The target is the ABM domain-containing protein from Pseudonocardiaceae; ABM domains take their name from antibiotic biosynthesis monooxygenases. The binder is a nanobody, a single antibody domain that reaches its target mainly through three loops, CDR1 to CDR3. Every structure here, and every gain, loss or tie in binding, is a computed estimate, not a measurement. Residues are numbered sequentially along each chain, not by an antibody scheme.

Target sequence: MTTTETGVFRVLLEIDIGDTPPSDFFAAWDRMAATAGRAPGILAQSLNAHTRETGRYFVVSEWDTPEDFRAFSAGEAHEELAKALKALGRTVSMTGMRQVRTSPPADPEERP
Starting nanobody: EVQLVESGGGLVQAGGSLRLSCVASGIISNLDNMAWYRQPPGNERDWVATIFDEYLWYADSVKGRFTVSRDNAKNTLYLQMNSLEPEDTATYYCWDWVQLIWGQGTLVTVSS

Modelled complex:
């Protein structure tokens, strides 16, 4: 089955903070997240730790459209916050993903 | 160290064309997360175009006239500029989203 709908646009960002104290990195991310949370088109964002590798983190942000993400990423406030984050960690990769399918949890009355 | 070096700028008549190059050097470089900006004389940098994975975005002022492309074998990002106008006069910069670095810039002068 081919689906033509493009759902939520997600950006996955992988960061390695090396020996930076996680609390310093969390604080910097919190400031970025506050700014991103006011951006047009933002739907959600999360900061996630790698389950095995200390110092490896993943940011997932969700947007209405890829254009909303581009507009936010080009802003002056974003640039200042991104420089602060770069001082605390190395960007390993950044990639975009379009949601092509979703599956909410089943209705409780339909579960075994 | 990752460096970005732009070239291909010069003097061109209005209506003409130029192709700018941005060569990325270093151990790790990714041409899927790049942008072009320009700074007109005496003004701030303006966004021109962005590549993010499969997405290509252009500022309204350059849509239909400018095209971004890349040659991964040469680690080179290109900006093809057609139908140039005097208002396109600027120093053009490339920007790497993964490394968060700017190129040195290349000057484009469009005469009427």
């Amino acid at each position: 089955m081919t689906t033509t709908e493009t759902g939520v646009f997600r950006v996955l960002l992988e960061i390695d903070i090396g020996d930076t104290p996680p609390s310093d990195f969390f604080a910097a991310w919190d400031r970025m997240a506050a700014t991103a949370g006011r951006a047009p088109g933002i739907l959600a964002q999360s900061l996630n730790a790698h389950t095995r590798e200390t110092g490896r983190y993943f940011v997932v942000s969700e947007w209405d459209t890829p254009e909303d993400f581009r507009a936010f990423s080009a802003g002056e406030a974003h640039e200042e916050l991104a420089k602060a984050l770069k001082a605390l960690g190395r960007t390993v990769s950044m990639t975009g993903m379009r949601q092509v399918r979703t599956s909410p949890p089943a209705d409780p009355e339909e579960r075994p | 160290e990752v460096q970005l070096v732009e070239s291909g700028g010069g003097l061109v008549q209005a209506g003409g064309s130029l192709r700018l190059s941005c060569v990325a050097s270093g151990i790790i470089s990714n041409l899927d997360n790049m942008a072009w900006y320009r700074q007109p004389p005496g003004n701030e940098r303006d966004w021109v175009a962005t590549i993010f994975d499969e997405y290509l975005w252009y500022a309204d002022s350059v849509k239909g006239r400018f095209t971004v492309s890349r040659d991964n074998a040469k680690n080179t990002l290109y900006l093809q500029m057609n139908s140039l106008e005097p208002e396109d006069t600027a120093t053009y910069y490339c920007w790497d989203w993964v490394q968060l670095i700017w190129g040195q810039g290349t000057l484009v002068t469009v005469s009427s």

In its modelled pose, the starting design lies across target helices and neighbouring strands. CDR2 supplies much of the contact. Its Phe52 sits among the target's Phe9, Val11, Phe69, Met94, Thr95 and Gly96. Beside it, Asp53 hydrogen-bonds to target Thr95 and to the backbone of target Gly96, while Tyr55 covers target Phe9, Pro66 and Arg98. Trp57 reaches target Pro66, Glu67 and Arg70, and framework Trp47 also meets Arg70. In CDR3, Trp97 lies against target Phe69, Ser73 and Met94, and Leu100 against target Ala82 and Lys86. This design is the first incumbent, the best so far, against which each variant is compared.

## Asp53, Tyr55 and Leu100

D53A+Y55P+L100T is a far poorer predicted binder than the starting design, which remains the incumbent. Asp53 and Tyr55 hold the strand side of the site through hydrogen bonds and aromatic contact; Leu100 covers target Ala82 and Lys86. With all three replaced, the model finds no dependable pose. Alanine cannot make aspartate's side-chain hydrogen bonds, a likely part of the loss, but the three effects cannot be separated.

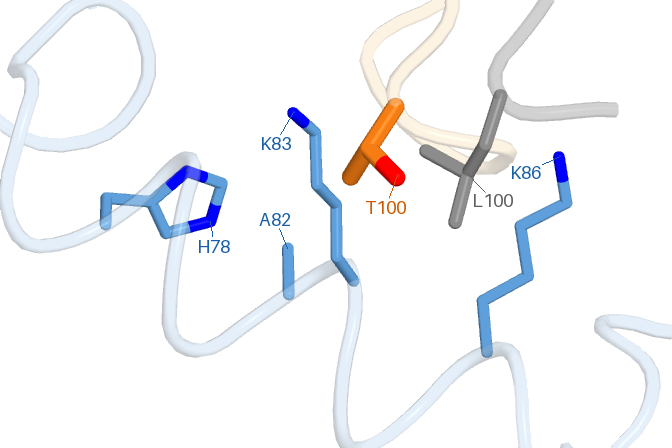
L100T in close-up, with the old side chain gray, the new one orange and the target's His78, Ala82, Lys83 and Lys86 blue. These views use one predicted model apiece and draw its polar contacts as dashes; the text goes by what most predictions agree on, which may be fewer bonds.

## Phe52 and Trp97

F52T+W97N, one substitution in CDR2 and one in CDR3, is a far poorer predicted binder, so the incumbent stands. Phe52 and Trp97 both touch the target's Phe69 and Met94, and Phe52 reaches four more residues besides. The variant has no reliable docked arrangement. Two small polar side chains probably cannot replace that much aromatic surface, though which loss matters more is unknown.

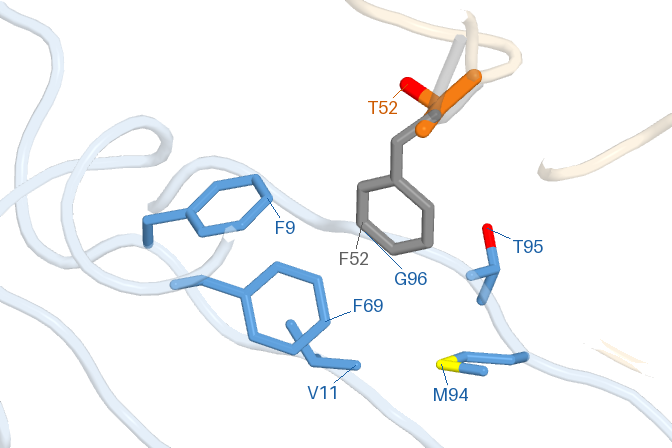
F52T laid onto the earlier design's pose, with the target's Phe9, Val11, Phe69, Met94, Thr95 and Gly96.

## Phe52 and Glu54

Against the incumbent, F52K+E54D is a far poorer predicted binder, and it is not carried forward. Glu54 has no lasting contact with the target, whereas Phe52 is surrounded by it. Once again the modelled pose is lost. A plausible reason is that lysine brings a positive charge to a largely nonpolar setting, but E54D changes alongside it.

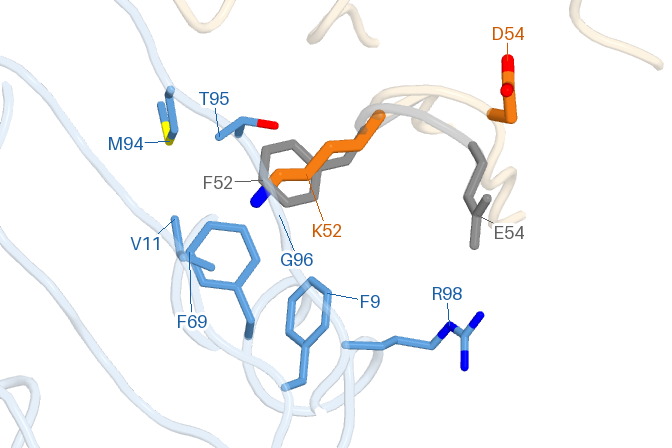
F52K and E54D laid onto the earlier design's pose, with the target's Phe9, Val11, Phe69, Met94, Thr95, Gly96 and Arg98.

## Phe52 and Val98

F52D+V98N proves a far poorer predicted binder, leaving the starting design in place. Val98, in CDR3, only brushes target Thr91, while Phe52 has its full set of neighbours. The variant yields no trustworthy pose. Aspartate is charged and smaller than phenylalanine, so it is likely a poor match for target Phe9, Val11 and Phe69; the part played by V98N is unclear.

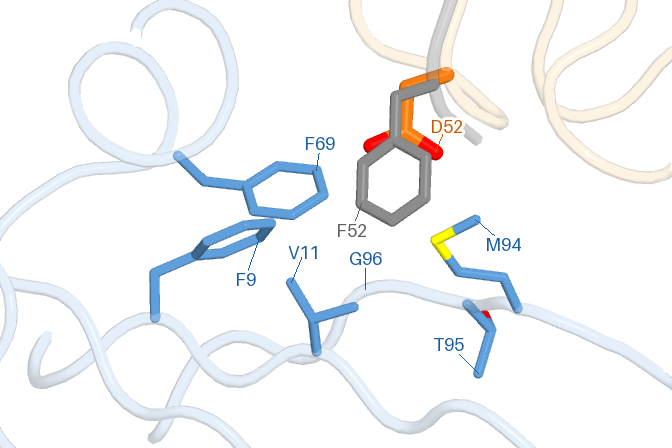
F52D laid onto the earlier design's pose, with the target's Phe9, Val11, Phe69, Met94, Thr95 and Gly96.

## Asn33 and Leu100

N33Q+L100A is a better predicted binder than the starting design and becomes the incumbent. In CDR1, Asn33 merely grazes target Met94; the longer Gln33 lies against it and its side chain hydrogen-bonds to Met94's backbone. Ala100 keeps Leu100's contacts with target Ala82 and Lys86, and its own backbone gains a hydrogen bond to Lys86. Trp95 now meets Ala82 too, while Thr50 loses its contact with target Arg70. Glutamine's extra reach may help, but the pair shares the credit.

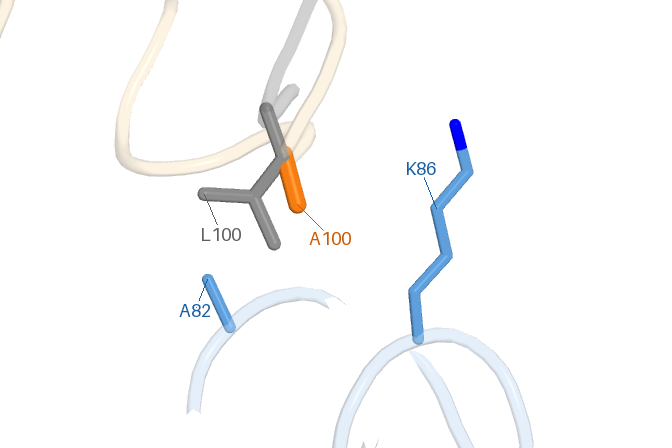
L100A beside the target's Ala82 and Lys86.

## Glu54, Trp97 and Gln99

E54D+W97L+Q99N is a better predicted binder than the incumbent and replaces it. Residue 54 has no steady contact before or after. Trp97 lies on target Ser73, His78 and Met94, yet Leu97 makes only light contact with Ser73 and Met94. Asn99 gains a hydrogen bond from its backbone to target Lys86, where Gln99 had only a glancing contact; Trp95 gives up Ala82. That new bond may offset the smaller CDR3 surface, but the contacts do not fully explain the gain.

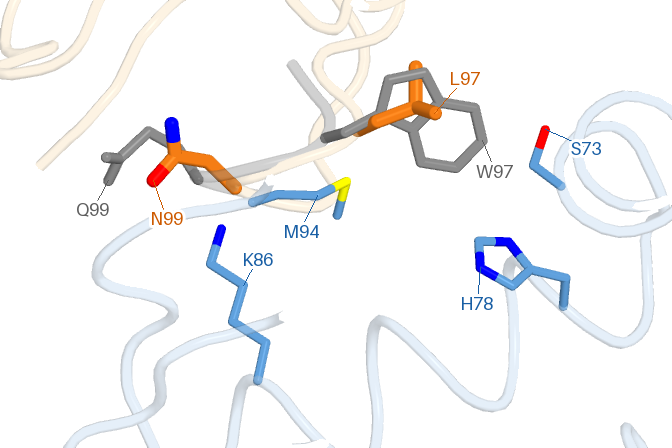
W97L and Q99N near the target's Ser73, His78, Lys86 and Met94.

## Gln33, Asp53 and Tyr55

Q33A+D53Y+Y55W is a poorer predicted binder, and the incumbent is kept. Ala33 loses the hydrogen bond to target Met94's backbone. Tyr53 makes one there instead, but Asp53's bonds to target Thr95 and Gly96 disappear. Trp55 keeps target Phe9 and Pro66 and adds Arg98, and Thr50 and Trp57 also pick up contacts. More aromatic surface apparently does not repay the lost polar contacts, at least in this combination.

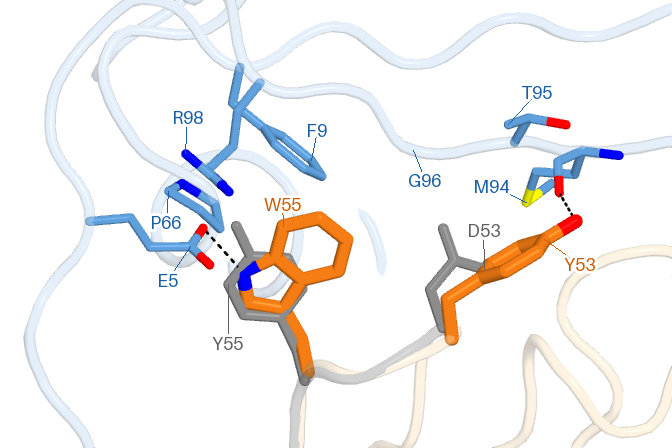
D53Y and Y55W among the target's Glu5, Phe9, Pro66, Met94, Thr95, Gly96 and Arg98.

## Thr50 and Phe52

T50P+F52Y is a far poorer predicted binder than the incumbent, which holds its place. Thr50 touches target Arg70 only lightly, while Phe52 sits in its usual nonpolar surroundings. The model gives no dependable pose for the pair. Tyrosine adds a polar hydroxyl to phenylalanine's ring, and proline can restrict a loop's shape; either could contribute, and this variant cannot tell them apart.

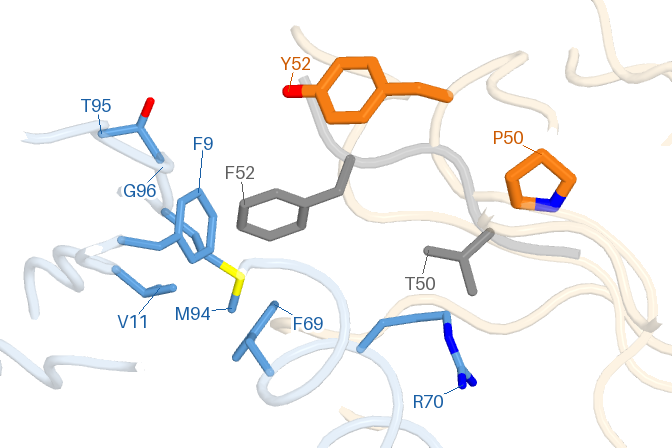
T50P and F52Y laid onto the earlier design's pose, with the target's Phe9, Val11, Phe69, Arg70, Met94, Thr95 and Gly96.

## Leu97 and Asn99

L97M+N99M is on a par with the incumbent as a predicted binder, so the incumbent is retained. Met97 rests more firmly on target Met94 than Leu97 does, but its light touch on Ser73 goes. At position 99 the hydrogen bond to target Lys86 survives. Because that bond comes from the binder's backbone, the side chain can probably vary without breaking it.

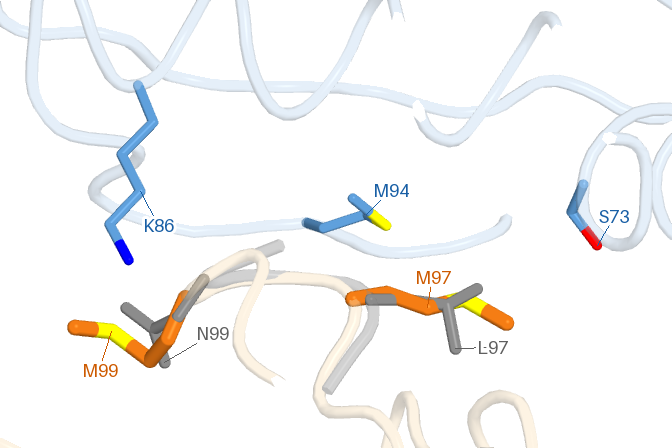
L97M and N99M near the target's Ser73, Lys86 and Met94.

## Phe52 and Ala100

F52Y+A100K is a far poorer predicted binder, and the incumbent remains. Phe52 has its broad nonpolar contact, and Ala100 sits against target Ala82. No reliable pose survives the change. Lys100 would bring a positive charge to a region that already holds the target's Lys83 and Lys86, a likely source of repulsion, although F52Y may be equally to blame.

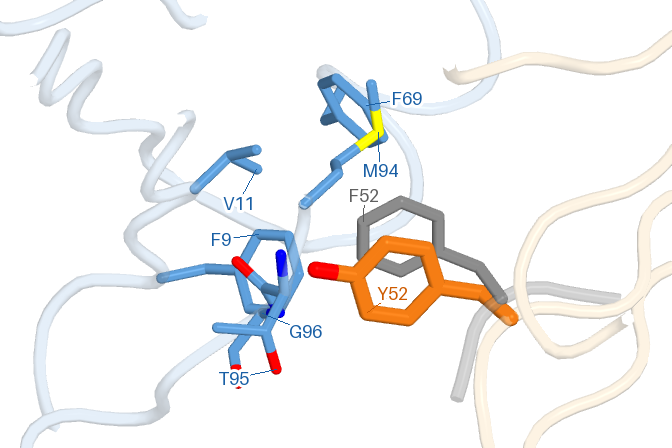
F52Y laid onto the earlier design's pose, with the target's Phe9, Val11, Phe69, Met94, Thr95 and Gly96.

## Thr50, Phe52 and Leu97

T50S+F52M+L97Y is a far poorer predicted binder than the incumbent, which is unchanged. Here a pose does form. Ser50 still only skims target Arg70, and Tyr97 gains a hydrogen bond to target Ser73 and contact with His78. Met52, however, keeps only Phe69 and Met94 of Phe52's six neighbours, and Asp53 loses its bond to Thr95. Methionine has no aromatic ring, which may explain the thinner contact.

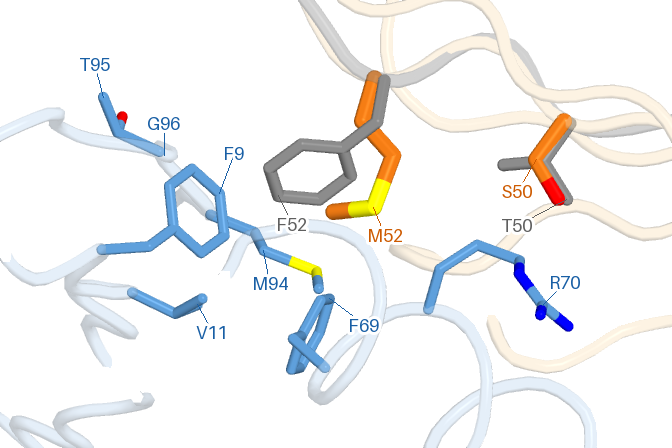
T50S and F52M near the target's Phe9, Val11, Phe69, Arg70, Met94, Thr95 and Gly96.

## Phe52, Tyr55 and Trp95

F52H+Y55R+W95F is a far poorer predicted binder, so nothing is carried forward. The substitutions affect Phe52's nonpolar contacts, Tyr55's hold on target Phe9 and Pro66, and Trp95's contact with target Glu79. The modelled pose falls apart. Histidine and arginine are both more polar than the residues they replace, which probably suits target Phe9 badly, but the three changes cannot be ranked.

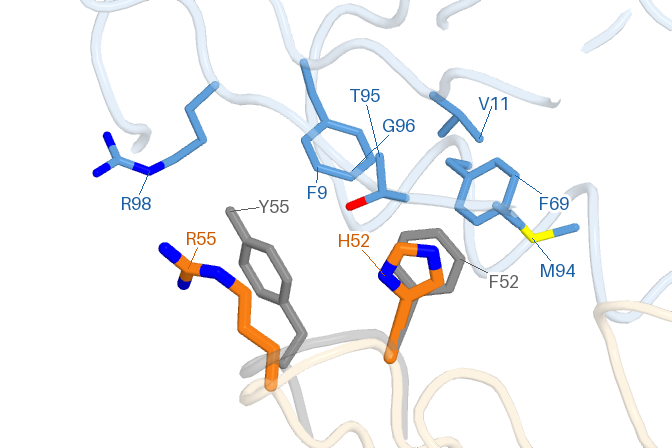
F52H and Y55R laid onto the earlier design's pose, with the target's Phe9, Val11, Phe69, Met94, Thr95, Gly96 and Arg98.

## Phe52, Tyr55 and Val98

F52Y+Y55F+V98L is a far poorer predicted binder, and the incumbent persists. Yet many contacts look healthy: Phe55 adds target Arg98, Leu98 adds Ser93 and Met94 to Thr91, and Asp54 forms a salt bridge with Arg98. Against this, Tyr52 loses Val11 and Thr95, and Asp53 loses its bond to Thr95. These losses hardly seem enough to account for so large a drop.

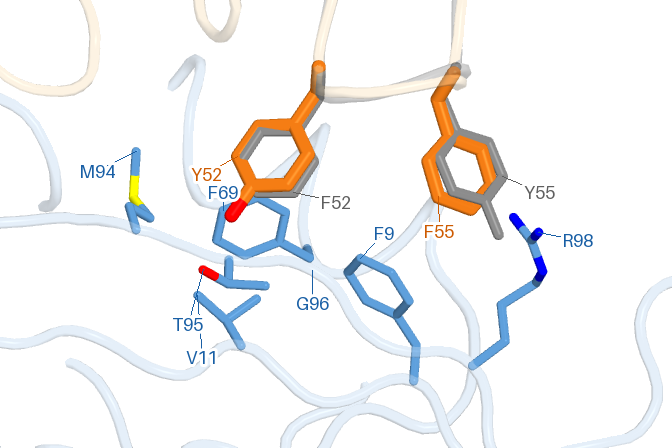
F52Y and Y55F among the target's Phe9, Val11, Phe69, Met94, Thr95, Gly96 and Arg98.

## Phe52, Val98 and Ala100

F52W+V98I+A100V is a poorer predicted binder than the incumbent, which stays. Trp52 retains target Phe9, Val11, Phe69 and Met94 but not Thr95 or Gly96. Ile98 and Val100 both widen their contacts, yet Asp53 loses both its hydrogen bonds and Gln33 its contact with Met94. Tryptophan's greater bulk may disturb its neighbours, though three substitutions are in play.

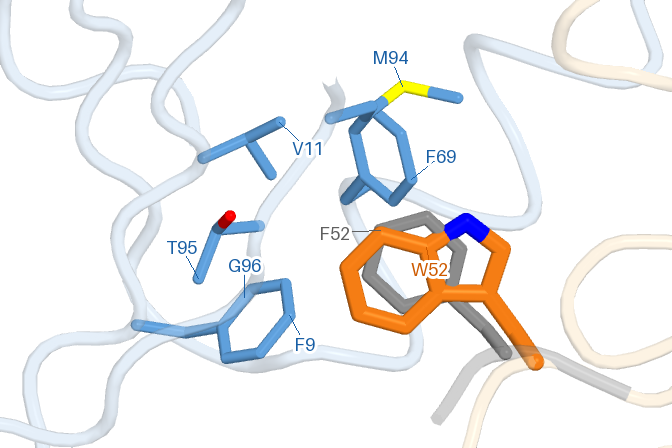
F52W among the target's Phe9, Val11, Phe69, Met94, Thr95 and Gly96.

## Phe52, Asp53 and Trp95

F52L+D53T+W95D is a far poorer predicted binder, and the incumbent is not displaced. Leu52 keeps target Phe9, Phe69, Met94 and Gly96; Thr53 keeps the bond to Gly96's backbone but not the one to Thr95. Asp95 has no steady contact where Trp95 meets target Glu79, and Gln33 loses its hydrogen bond to Met94. A negative charge near Glu79 is a likely handicap, though not a proven cause.

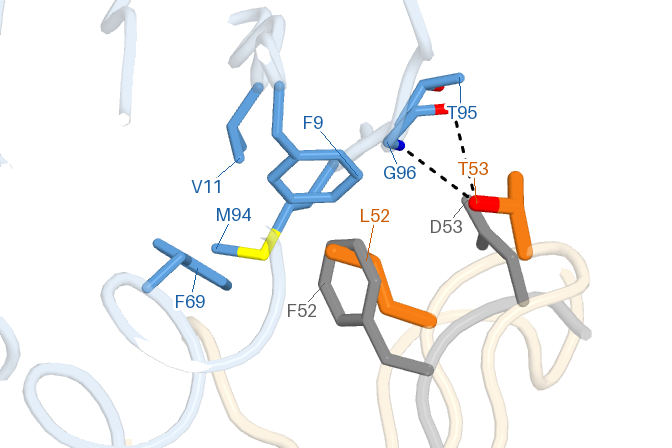
F52L and D53T among the target's Phe9, Val11, Phe69, Met94, Thr95 and Gly96.

## Phe52, Tyr55 and Leu97

F52W+Y55F+L97I is a far poorer predicted binder than the incumbent, which therefore stands. Trp52 touches only target Phe69 and Met94, while Phe55 keeps Phe9 and Pro66 and Ile97 remains a light contact. Asp53 loses its bond to Thr95, Gln33 its contact with Met94, and framework Trp102 its contact with Glu79. As before, tryptophan's size may be awkward here, but the cause remains shared.

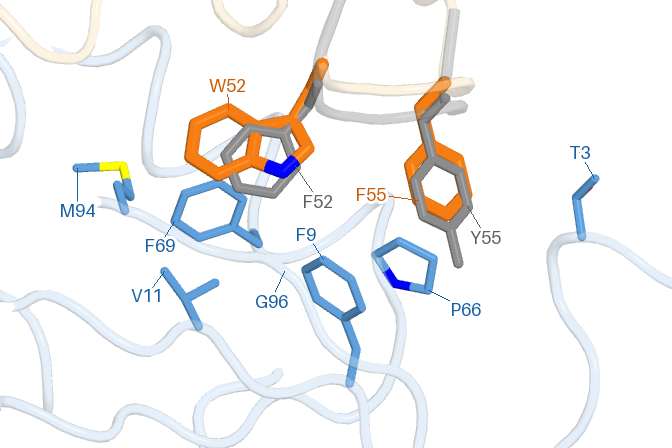
F52W and Y55F among the target's Thr3, Phe9, Val11, Pro66, Phe69, Met94 and Gly96.

## The final design

The best design overall is the incumbent set by E54D+W97L+Q99N, which also carries N33Q+L100A. It is a far better predicted binder than the starting design, with moderate confidence in its modelled interface.

Final nanobody: EVQLVESGGGLVQAGGSLRLSCVASGIISNLDQMAWYRQPPGNERDWVATIFDDYLWYADSVKGRFTVSRDNAKNTLYLQMNSLEPEDTATYYCWDLVNAIWGQGTLVTVSS

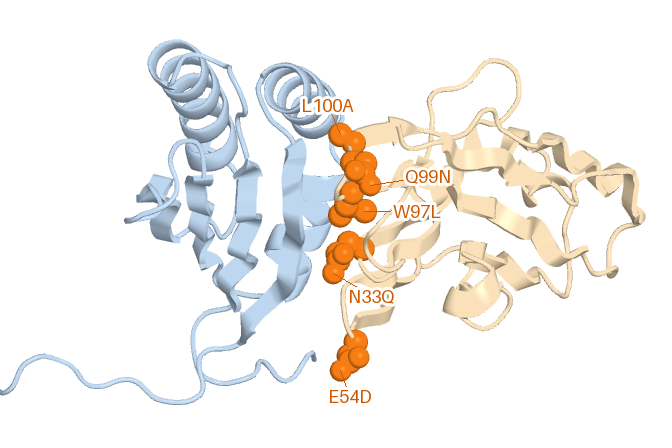
The whole final complex, with the target pale blue, the binder pale orange and the side chains that differ from the start shown as orange spheres.

## What this target wants from a binder

The predictions favor a CDR2 built around Phe52, set against the target's Phe9, Val11, Phe69 and Met94. Polar, charged, aliphatic and other aromatic replacements all appear in poorer variants, always with companions, so the preference is strong but not isolated. Next to it, Asp53 suits target Thr95 and the Gly96 backbone, and an aromatic residue at 55 suits Phe9 and Pro66. Tyr55 is the safest choice, since its replacements occur only in poorer variants.

In CDR1, Gln33 is favored for its reach to Met94's backbone. In CDR3, a small residue at 100 fits beside Ala82, and a lysine there, near Lys83 and Lys86, is best avoided. Position 97 tolerates leucine or methionine, and position 99 asparagine or methionine, because its hydrogen bond to Lys86 comes from the backbone. Trp95 and Val98 are best kept, though their replacements were never tested alone.

Two cautions remain. Extra contacts elsewhere do not reliably make up for disturbing Phe52 and Asp53. And the binder's framework Glu44 lies near the target's Glu76, a like-charge pairing that no variant examines.